# Fitting an antibody to a charged helical surface

The target, the pentacotripeptide-repeat region of a PRORP domain-containing protein from Mesangiospermae, poses a problem of mixed chemistry. Its helices expose many carboxylates, interspersed with lysines and nonpolar side chains, and a binder must compensate for the water it strips from each charged group. The binder here is an antibody Fv.

Target sequence: MIDGTIEPTIVTYTTLIDGLCSTGKHDEALVLWEEMEKKGCIPNRIAYMALISGLCKCNKADIGLDYFHEMEEKEMKPDVFQKMLAPERRNNKDV

Starting design: VH: EVQLVQSGGGLVQPGRSLRLSCTASGFTFSYRHMSWVRQAPGKGLEWVGFIEAMIRGGTTEYAASVKGRFTISRDDSKSIAYLQMNSLKTEDTAVYYCTRIGRSTAYWGQGTLVTVSS VL: DVVMTQSPLSLPVTPGEPASISCRSSQSLLTSNGNNFLDWYLQKPGQSPQLLIYLASRRASGVPDRFSGSGSGTDFTLKISRVEAEDVGVYYCMQRAQGDQYTFGPGTKVDIK

Folding the sequences together gives this model.
Amino acid sequence: MIDGTIEPTIVTYTTLIDGLCSTGKHDEALVLWEEMEKKGCIPNRIAYMALISGLCKCNKADIGLDYFHEMEEKEMKPDVFQKMLAPERRNNKDV
Amino acid sequence: EVQLVQSGGGLVQPGRSLRLSCTASGFTFSYRHMSWVRQAPGKGLEWVGFIEAMIRGGTTEYAASVKGRFTISRDDSKSIAYLQMNSLKTEDTAVYYCTRIGRSTAYWGQGTLVTVSS
Amino acid sequence: DVVMTQSPLSLPVTPGEPASISCRSSQSLLTSNGNNFLDWYLQKPGQSPQLLIYLASRRASGVPDRFSGSGSGTDFTLKISRVEAEDVGVYYCMQRAQGDQYTFGPGTKVDIK
């Protein structure tokens, strides 16, 4: 649907971001990323990886690293991390 | 690590001006929006305004209580956000915080006290 | 303008007991993608505010699981399942549905009885 009554999905944004990065338009990709967030589309791992990879290919590894750390904070939350690695994680000593 | 270090506060008389600085480190400052929030003594948090990253045109917006008197600016080469406060009133007395509020994270400076008193 | 209210404004608590704080917005904070742009902050005495909950129900990094957020649209709740002495301070809800134009609630002061 092209009408303003249907909002773009995370898949639509991810596809456009990937395309913009592939043509060297990283600033436009970052503007689109922010618009995605302001629309309430929550980025998933695939969206982050597309942006990070695209930024690195555009020689913007510094900015890509910022987004990599942002993704890690979400994914390293104890609940998600423990759920993926339990019970072996529960038996490990803290370091 | 992300740090926001503030400076520039103090005691000023009504009608005078003061500029606050917020020096950022630990992230790519030029790609981030920055905001100012204040808290009058013993009161709650009040949004003051924001400045967008320059890739969004560096647009600013202000709370009605300060619009026309306060100006937010940025120097991306130095990673500093500024709050210029003109025509200060006694009701502007507050601790001023610079902030970088993201989706799942929030970073606040240590706060800078501004006291407006004759 | 979005108006945020909180109830109660003062909440004396006994350590070990549950606590509940309500927040109400004059406009819906629910997005078309089903997310609520409502955050919760704690300001401990003498400190800068710290993020507890974002998107109404998601705990920020390092926040204990005794804190939980719920609600949608205009009505939101922060619950502390078992209050600890370190939880004293002022709790603010904040809307961010207007981009970077934030609005804070008036705050709920949580103190030990």

Numbering is sequential along each chain rather than by an antibody scheme. All structures and outcomes come from comparing computed models, and none is measured. Each variant is made from the parent, the best design so far.

## 1. Light-chain Ser61→Glu

Light-chain Ser61, in CDR-L2, has no stable contact with the target. With glutamate, predicted affinity falls sharply, and the complex cannot be modelled reliably. Repulsion from the acidic surface is one possible cause.

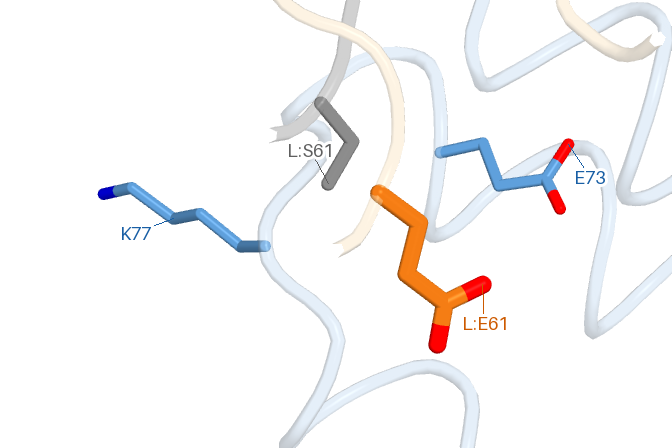
Light-chain Ser61→Glu with target Glu73 and Lys77, showing the old side chain in gray, the new in orange and target residues in blue. The close-ups each come from a single predicted structure, whose polar contacts are dashed; the text follows the consensus of the predictions, so the two can differ.

## 2. Heavy-chain Thr28→Arg and Tyr31→Thr

In CDR-H1, Thr28 hydrogen-bonds to target Asp66 through both backbone and side chain, while Tyr31 hydrogen-bonds to target Asp27 and rests against Leu30 and Ile63. Predicted affinity falls when both are replaced. The binding geometry becomes uncertain, and either mutation could be responsible.

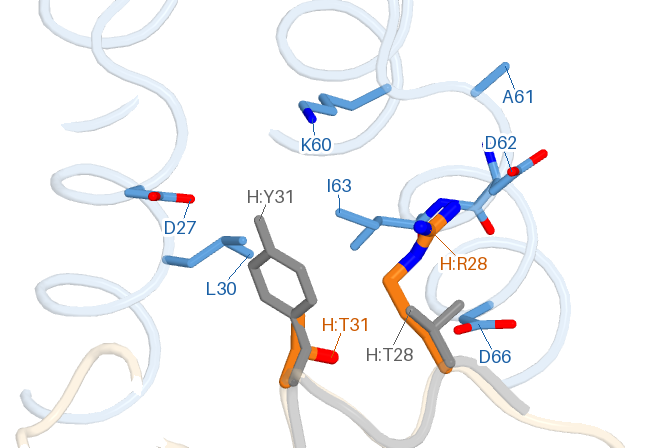
Heavy-chain Thr28→Arg and Tyr31→Thr on the parent's pose, with target Asp27, Leu30, Ile63 and Asp66.

## 3. Heavy-chain Thr28→His

Here histidine alone replaces the threonine bonded to target Asp66. Predicted affinity falls, and no dependable arrangement emerges. The imidazole may be too bulky to stand in for a small hydroxyl.

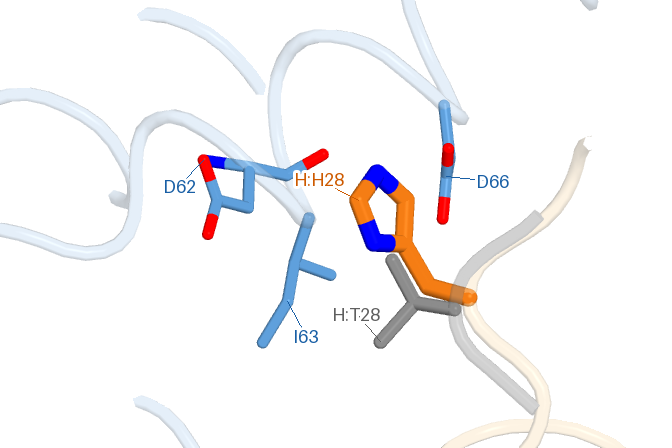
Heavy-chain Thr28→His on the parent's pose, with target Asp62, Ile63 and Asp66.

## 4. Light-chain Tyr54→Val

This framework tyrosine makes no persistent target contact. Valine brings a fall in predicted affinity and leaves the docking unresolved. The contacts do not explain this, although the ring may support neighbouring loops.

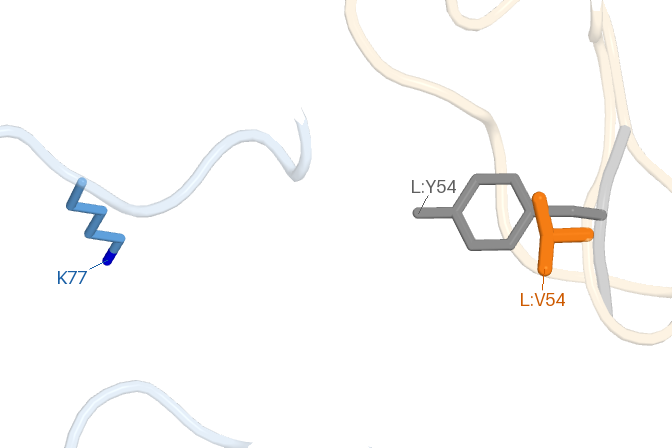
Light-chain Tyr54→Val with target Lys77.

## 5. Light-chain Asn35→Met

Asn35 of CDR-L1 hydrogen-bonds to the backbone of target Gly40 and lies against Ile42. Predicted affinity falls with methionine. Its placement is uncertain, but a thioether cannot donate a hydrogen bond, which probably contributes.

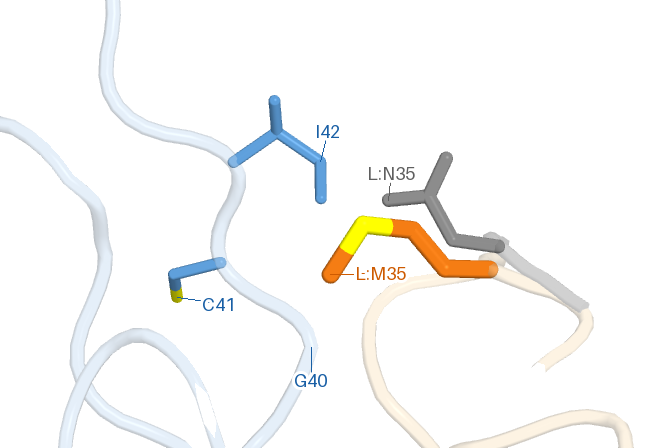
Light-chain Asn35→Met on the parent's pose, with target Gly40, Cys41 and Ile42.

## 6. Heavy-chain Arg56→Val and light-chain Phe37→Gln

Arg56 of CDR-H2 touches target Val31 and forms a salt bridge with Glu34, close to the like-charged Lys38. Phe37 of CDR-L1 covers target Lys38 and Gly40. For the pair, predicted affinity falls and the model is inconclusive about contacts. Losing either the ion pair or the nonpolar packing could account for this.

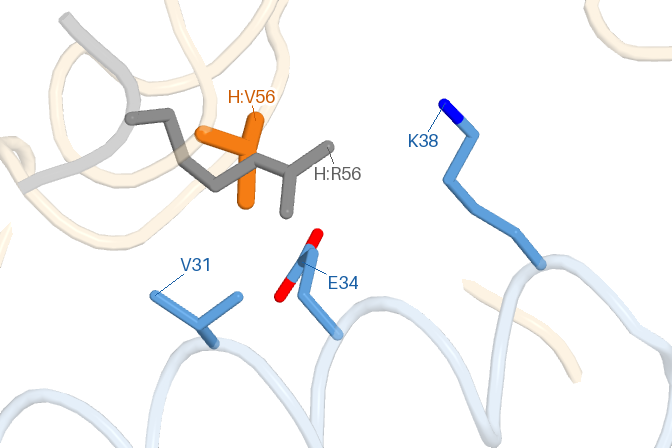
Heavy-chain Arg56→Val with target Val31, Glu34 and Lys38.

## 7. Light-chain Arg59→Tyr

Arg59 of CDR-L2 has no regular partner on the target. Tyrosine produces a large fall in predicted affinity, with no trustworthy bound structure. Direct contacts offer no explanation, though the charge may attract the acidic target from a distance.

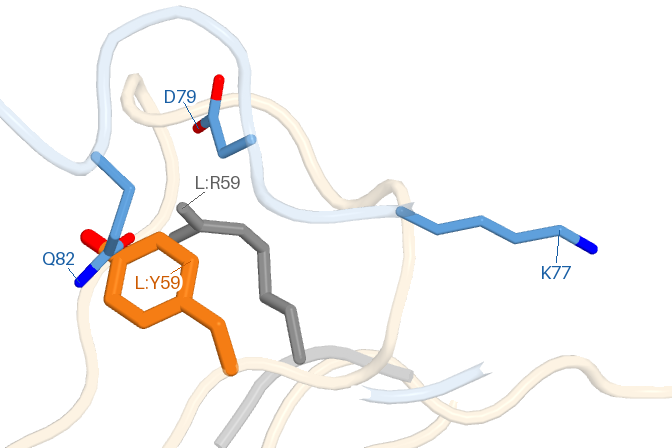
Light-chain Arg59→Tyr with target Lys77, Asp79 and Gln82.

## 8. Light-chain Phe37→Tyr

This mutation adds a hydroxyl to the ring lying over target Lys38 and Gly40. Predicted affinity falls, and the interface is poorly defined. The position may have little tolerance for extra length or polarity.

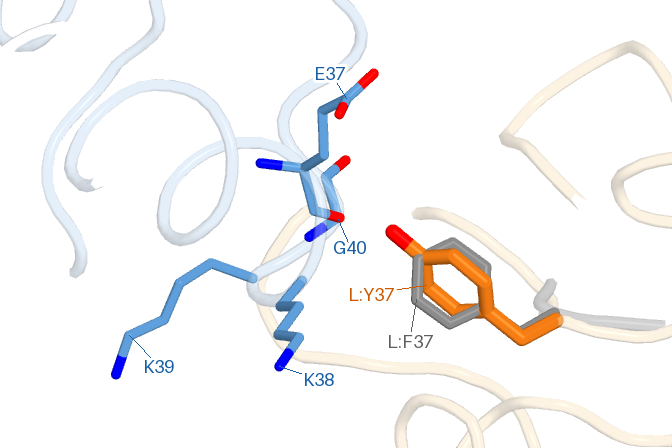
Light-chain Phe37→Tyr on the parent's pose, with target Lys38 and Gly40.

## 9. Heavy-chain Thr28→Asn and Ile55→Asn

Thr28 bonds to target Asp66, and Ile55 of CDR-H2 sits against target Asp27 and Val31. With asparagine at both positions, predicted affinity falls and the binding mode is unclear. An amide may suit Val31 less well than a hydrocarbon does, but the two effects cannot be separated.

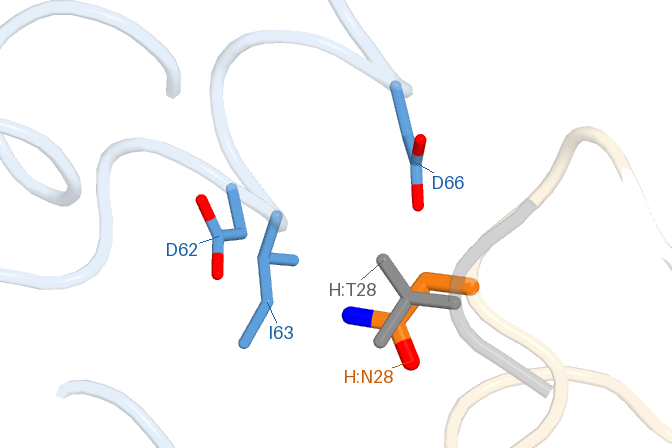
Heavy-chain Thr28→Asn on the parent's pose, with target Asp62, Ile63 and Asp66.

## 10. Heavy-chain Arg56→Ala

Alanine replaces the arginine that reaches target Val31 and Glu34. The result is a fall in predicted affinity, without a reliable geometry. Together with variant 6, this suggests that the position needs length, positive charge or both.

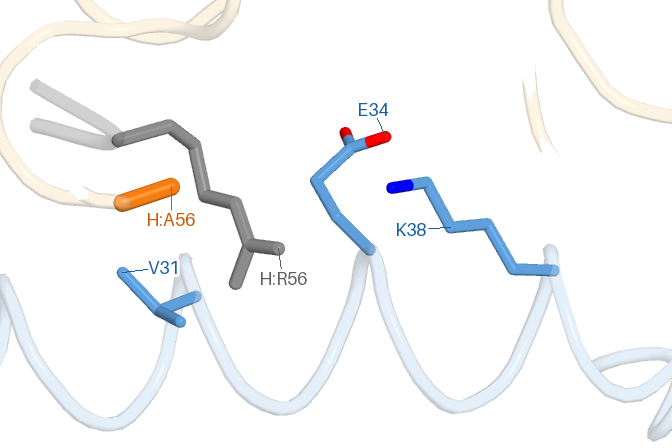
Heavy-chain Arg56→Ala with target Val31, Glu34 and Lys38.

## 11. Light-chain Thr31→Ile

Thr31 of CDR-L1 rests on target Gly40. Predicted affinity falls with isoleucine, whose contacts cannot be assigned. A small polar side chain plausibly fits better beside the exposed backbone of this target loop.

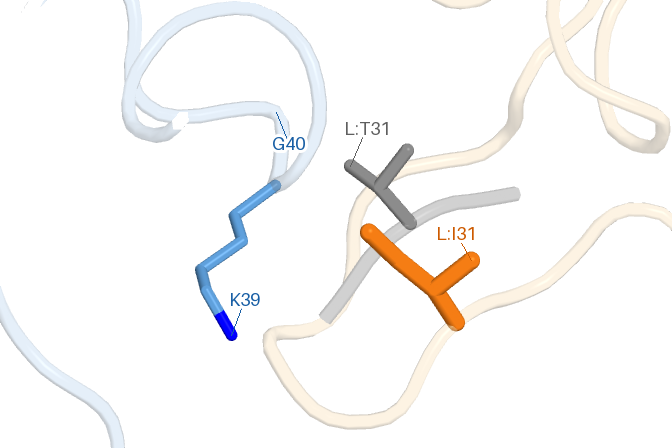
Light-chain Thr31→Ile with target Lys39 and Gly40.

## 12. Light-chain Arg58→Tyr

Arg58 of CDR-L2 only grazes target Ile42. On substitution with tyrosine, predicted affinity falls and the antibody's orientation becomes doubtful. So marginal a contact does little to explain the result.

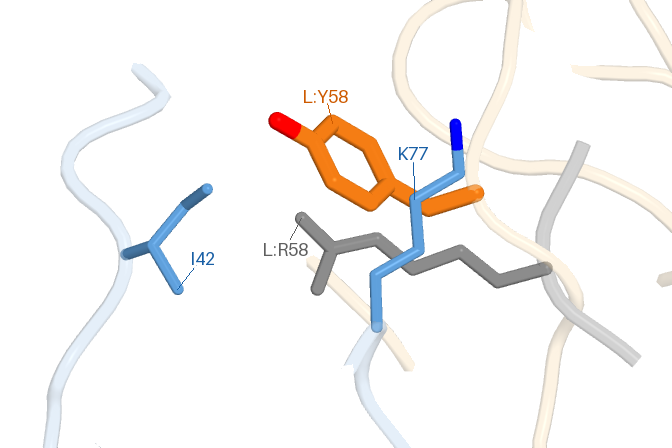
Light-chain Arg58→Tyr with target Ile42 and Lys77.

## 13. Heavy-chain Tyr31→Trp

Tryptophan replaces the tyrosine that bonds to target Asp27 and covers Leu30 and Ile63. Predicted affinity falls, so the starting design remains the parent. No firm structure emerges, but the indole may be too large for this patch.

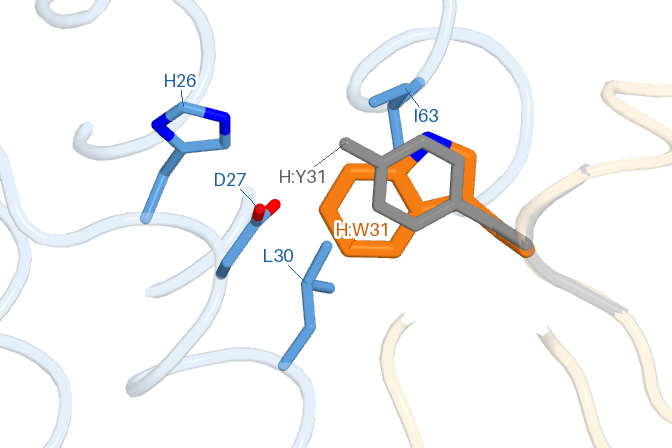
Heavy-chain Tyr31→Trp on the parent's pose, with target Asp27, Leu30 and Ile63.

## 14. Heavy-chain Arg103→Leu

Arg103 of CDR-H3 engages target Glu37 through a salt bridge, packing and a hydrogen bond to its backbone. With leucine, predicted affinity rises, and this variant becomes the parent.

Leu103 lies against target Glu37, Gly40 and Ile42, and the antibody shifts. Heavy-chain Arg32 now meets target Tyr67, and heavy-chain Arg100 pairs with target Glu70. Light-chain Asn35 leaves target Ile42 and bonds to the Lys39 backbone, while light-chain Asp100 moves away from target Glu34. Nonpolar packing and the repositioning together appear to outweigh the lost salt bridge.

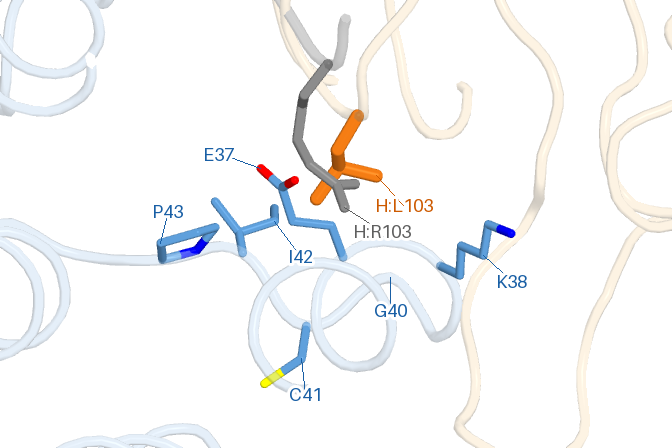
Heavy-chain Arg103→Leu with target Glu37, Gly40 and Ile42.

## 15. Heavy-chain His33→Asp and light-chain Asn33→Trp

His33 of CDR-H1 touches and hydrogen-bonds to target Glu34, while Asn33 of CDR-L1 contacts target Glu7 and bonds to the Lys39 backbone. Predicted affinity is essentially unchanged, and neither mutation is kept.

The new aspartate pairs with target Lys38 but sits near the negative Glu34. The tryptophan spreads over target Glu7, Pro8, Lys39 and Cys41, while light-chain Asn35 loses contacts with Lys39 and Gly40. Gains and losses may cancel.

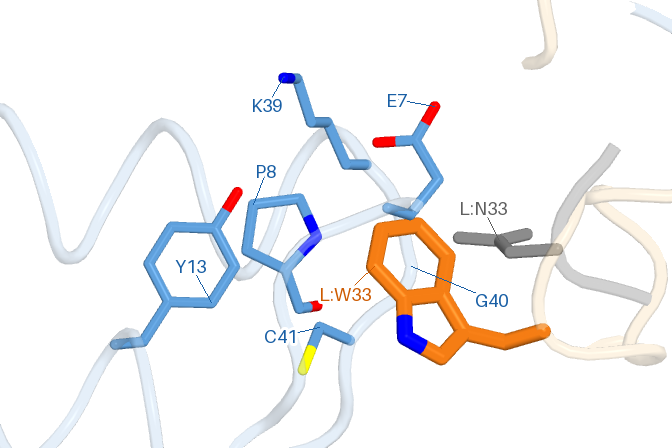
Light-chain Asn33→Trp, with the parent laid onto the new pose, beside target Glu7, Pro8, Lys39 and Cys41.

## 16. Heavy-chain Arg32→Tyr and light-chain Arg58→Tyr

Arg32 of CDR-H1 leans on target Tyr67 and forms a salt bridge with Glu70, and light-chain Arg58 now rests against target Ile42. Predicted affinity rises, and both mutations are carried forward.

Heavy-chain Tyr32 packs against target Ile63 and Asp66 and hydrogen-bonds to the latter, while light-chain Tyr58 keeps the Ile42 contact. Heavy-chain Arg100 loses its bridge to target Glu70. A phenol plausibly suits a nonpolar patch beside a carboxylate. However, Arg58→Tyr appears alone only in a different parent, so neither mutation can take sole credit.

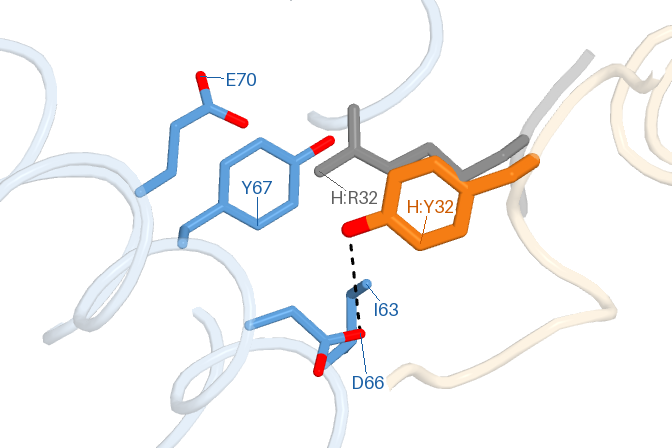
Heavy-chain Arg32→Tyr with target Ile63, Asp66, Tyr67 and Glu70.

## 17. Heavy-chain Gly102→Lys

Gly102 of CDR-H3 makes no lasting target contact. Lysine brings a rise in predicted affinity and is retained. It forms salt bridges with target Glu37 and Glu70 and hydrogen-bonds to Tyr67. Both glutamates have lost arginine partners along the way, and one flexible cation probably serves them together.

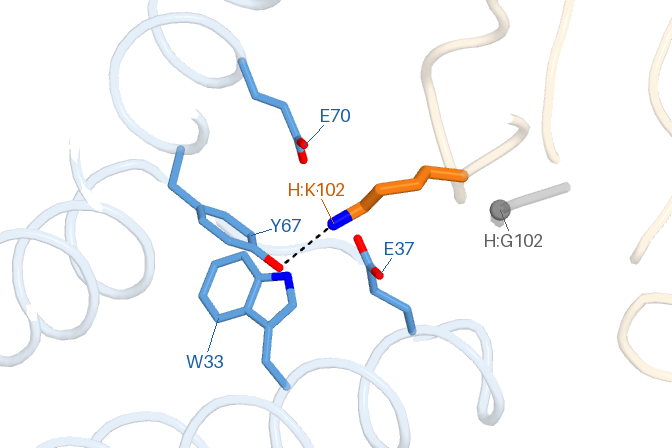
Heavy-chain Gly102→Lys with target Trp33, Glu37, Tyr67 and Glu70.

## 18. Heavy-chain Thr105→Ser and light-chain Phe37→Leu

Thr105 of CDR-H3 brushes target Glu70 and Glu73, and light-chain Phe37 still covers target Lys38 and Gly40. Predicted affinity rises for the pair, and both are kept.

Ser105 has no consistent target contact, and Leu37 only skims target Lys38 to Gly40. Light-chain Leu55 gains packing against target Gly40, while light-chain Ser61 loses its packing against target Glu73. These contacts do not clearly explain the rise, though smaller side chains may let the loops settle.

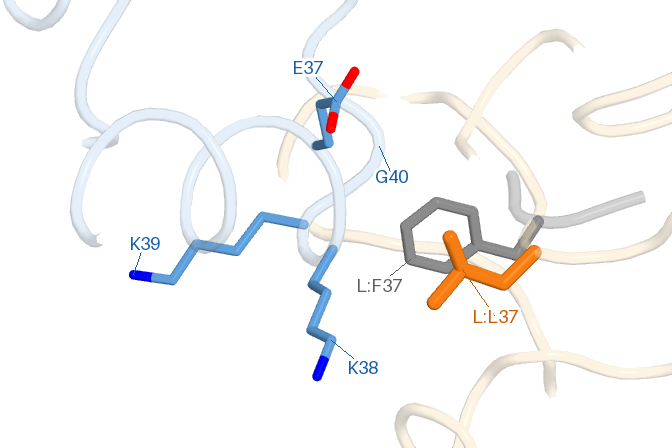
Light-chain Phe37→Leu with target Glu37, Lys38, Lys39 and Gly40.

## What the target asks of a binder

Variant 18 is the best design overall, with a confidently modelled interface and a predicted affinity far above that of the start. It carries heavy-chain Arg32→Tyr, Gly102→Lys, Arg103→Leu and Thr105→Ser, with light-chain Phe37→Leu and Arg58→Tyr.

Final design: VH: EVQLVQSGGGLVQPGRSLRLSCTASGFTFSYYHMSWVRQAPGKGLEWVGFIEAMIRGGTTEYAASVKGRFTISRDDSKSIAYLQMNSLKTEDTAVYYCTRIKLSSAYWGQGTLVTVSS VL: DVVMTQSPLSLPVTPGEPASISCRSSQSLLTSNGNNLLDWYLQKPGQSPQLLIYLASYRASGVPDRFSGSGSGTDFTLKISRVEAEDVGVYYCMQRAQGDQYTFGPGTKVDIK

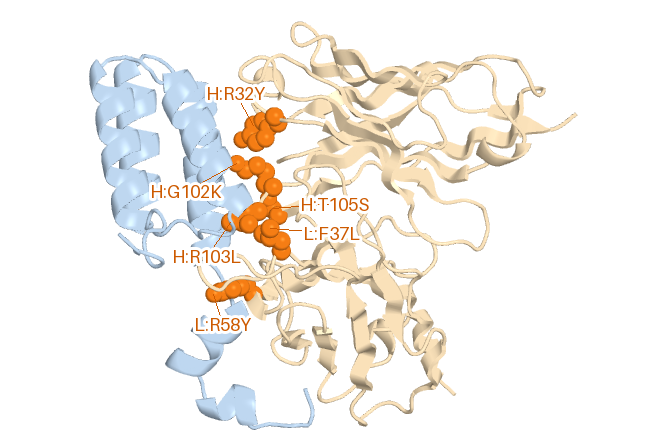
The final complex, with the target pale blue, the binder pale orange and side chains that differ from the start as orange spheres.

In the heavy chain, the predictions favor a lysine at 102 between target Glu37 and Glu70, beside an aliphatic residue at 103 that reaches target Ile42. They favor tyrosines at 31 and 32 over target Leu30, Ile63 and Asp66, and a small hydroxyl at 28 for that aspartate. Heavy-chain His33, Ile55 and the long Arg56 supply hydrogen bonding and packing around target Val31 and Glu34.

In the light chain, they favor small polar residues at 31, 33 and 35 that bond to the backbone of target Lys39 and Gly40, with Leu55 and Tyr58 covering target Ile42. A nonpolar residue appears preferable at light-chain 37.

The predictions disfavor added bulk at heavy-chain 28 and 31, truncation of heavy-chain Arg56, and hydrophobic replacements at light-chain 31 and 35. They also caution against treating light-chain Tyr54, Arg59 and Ser61 as free to change, particularly in ways that make the binder more negative beside this acidic surface.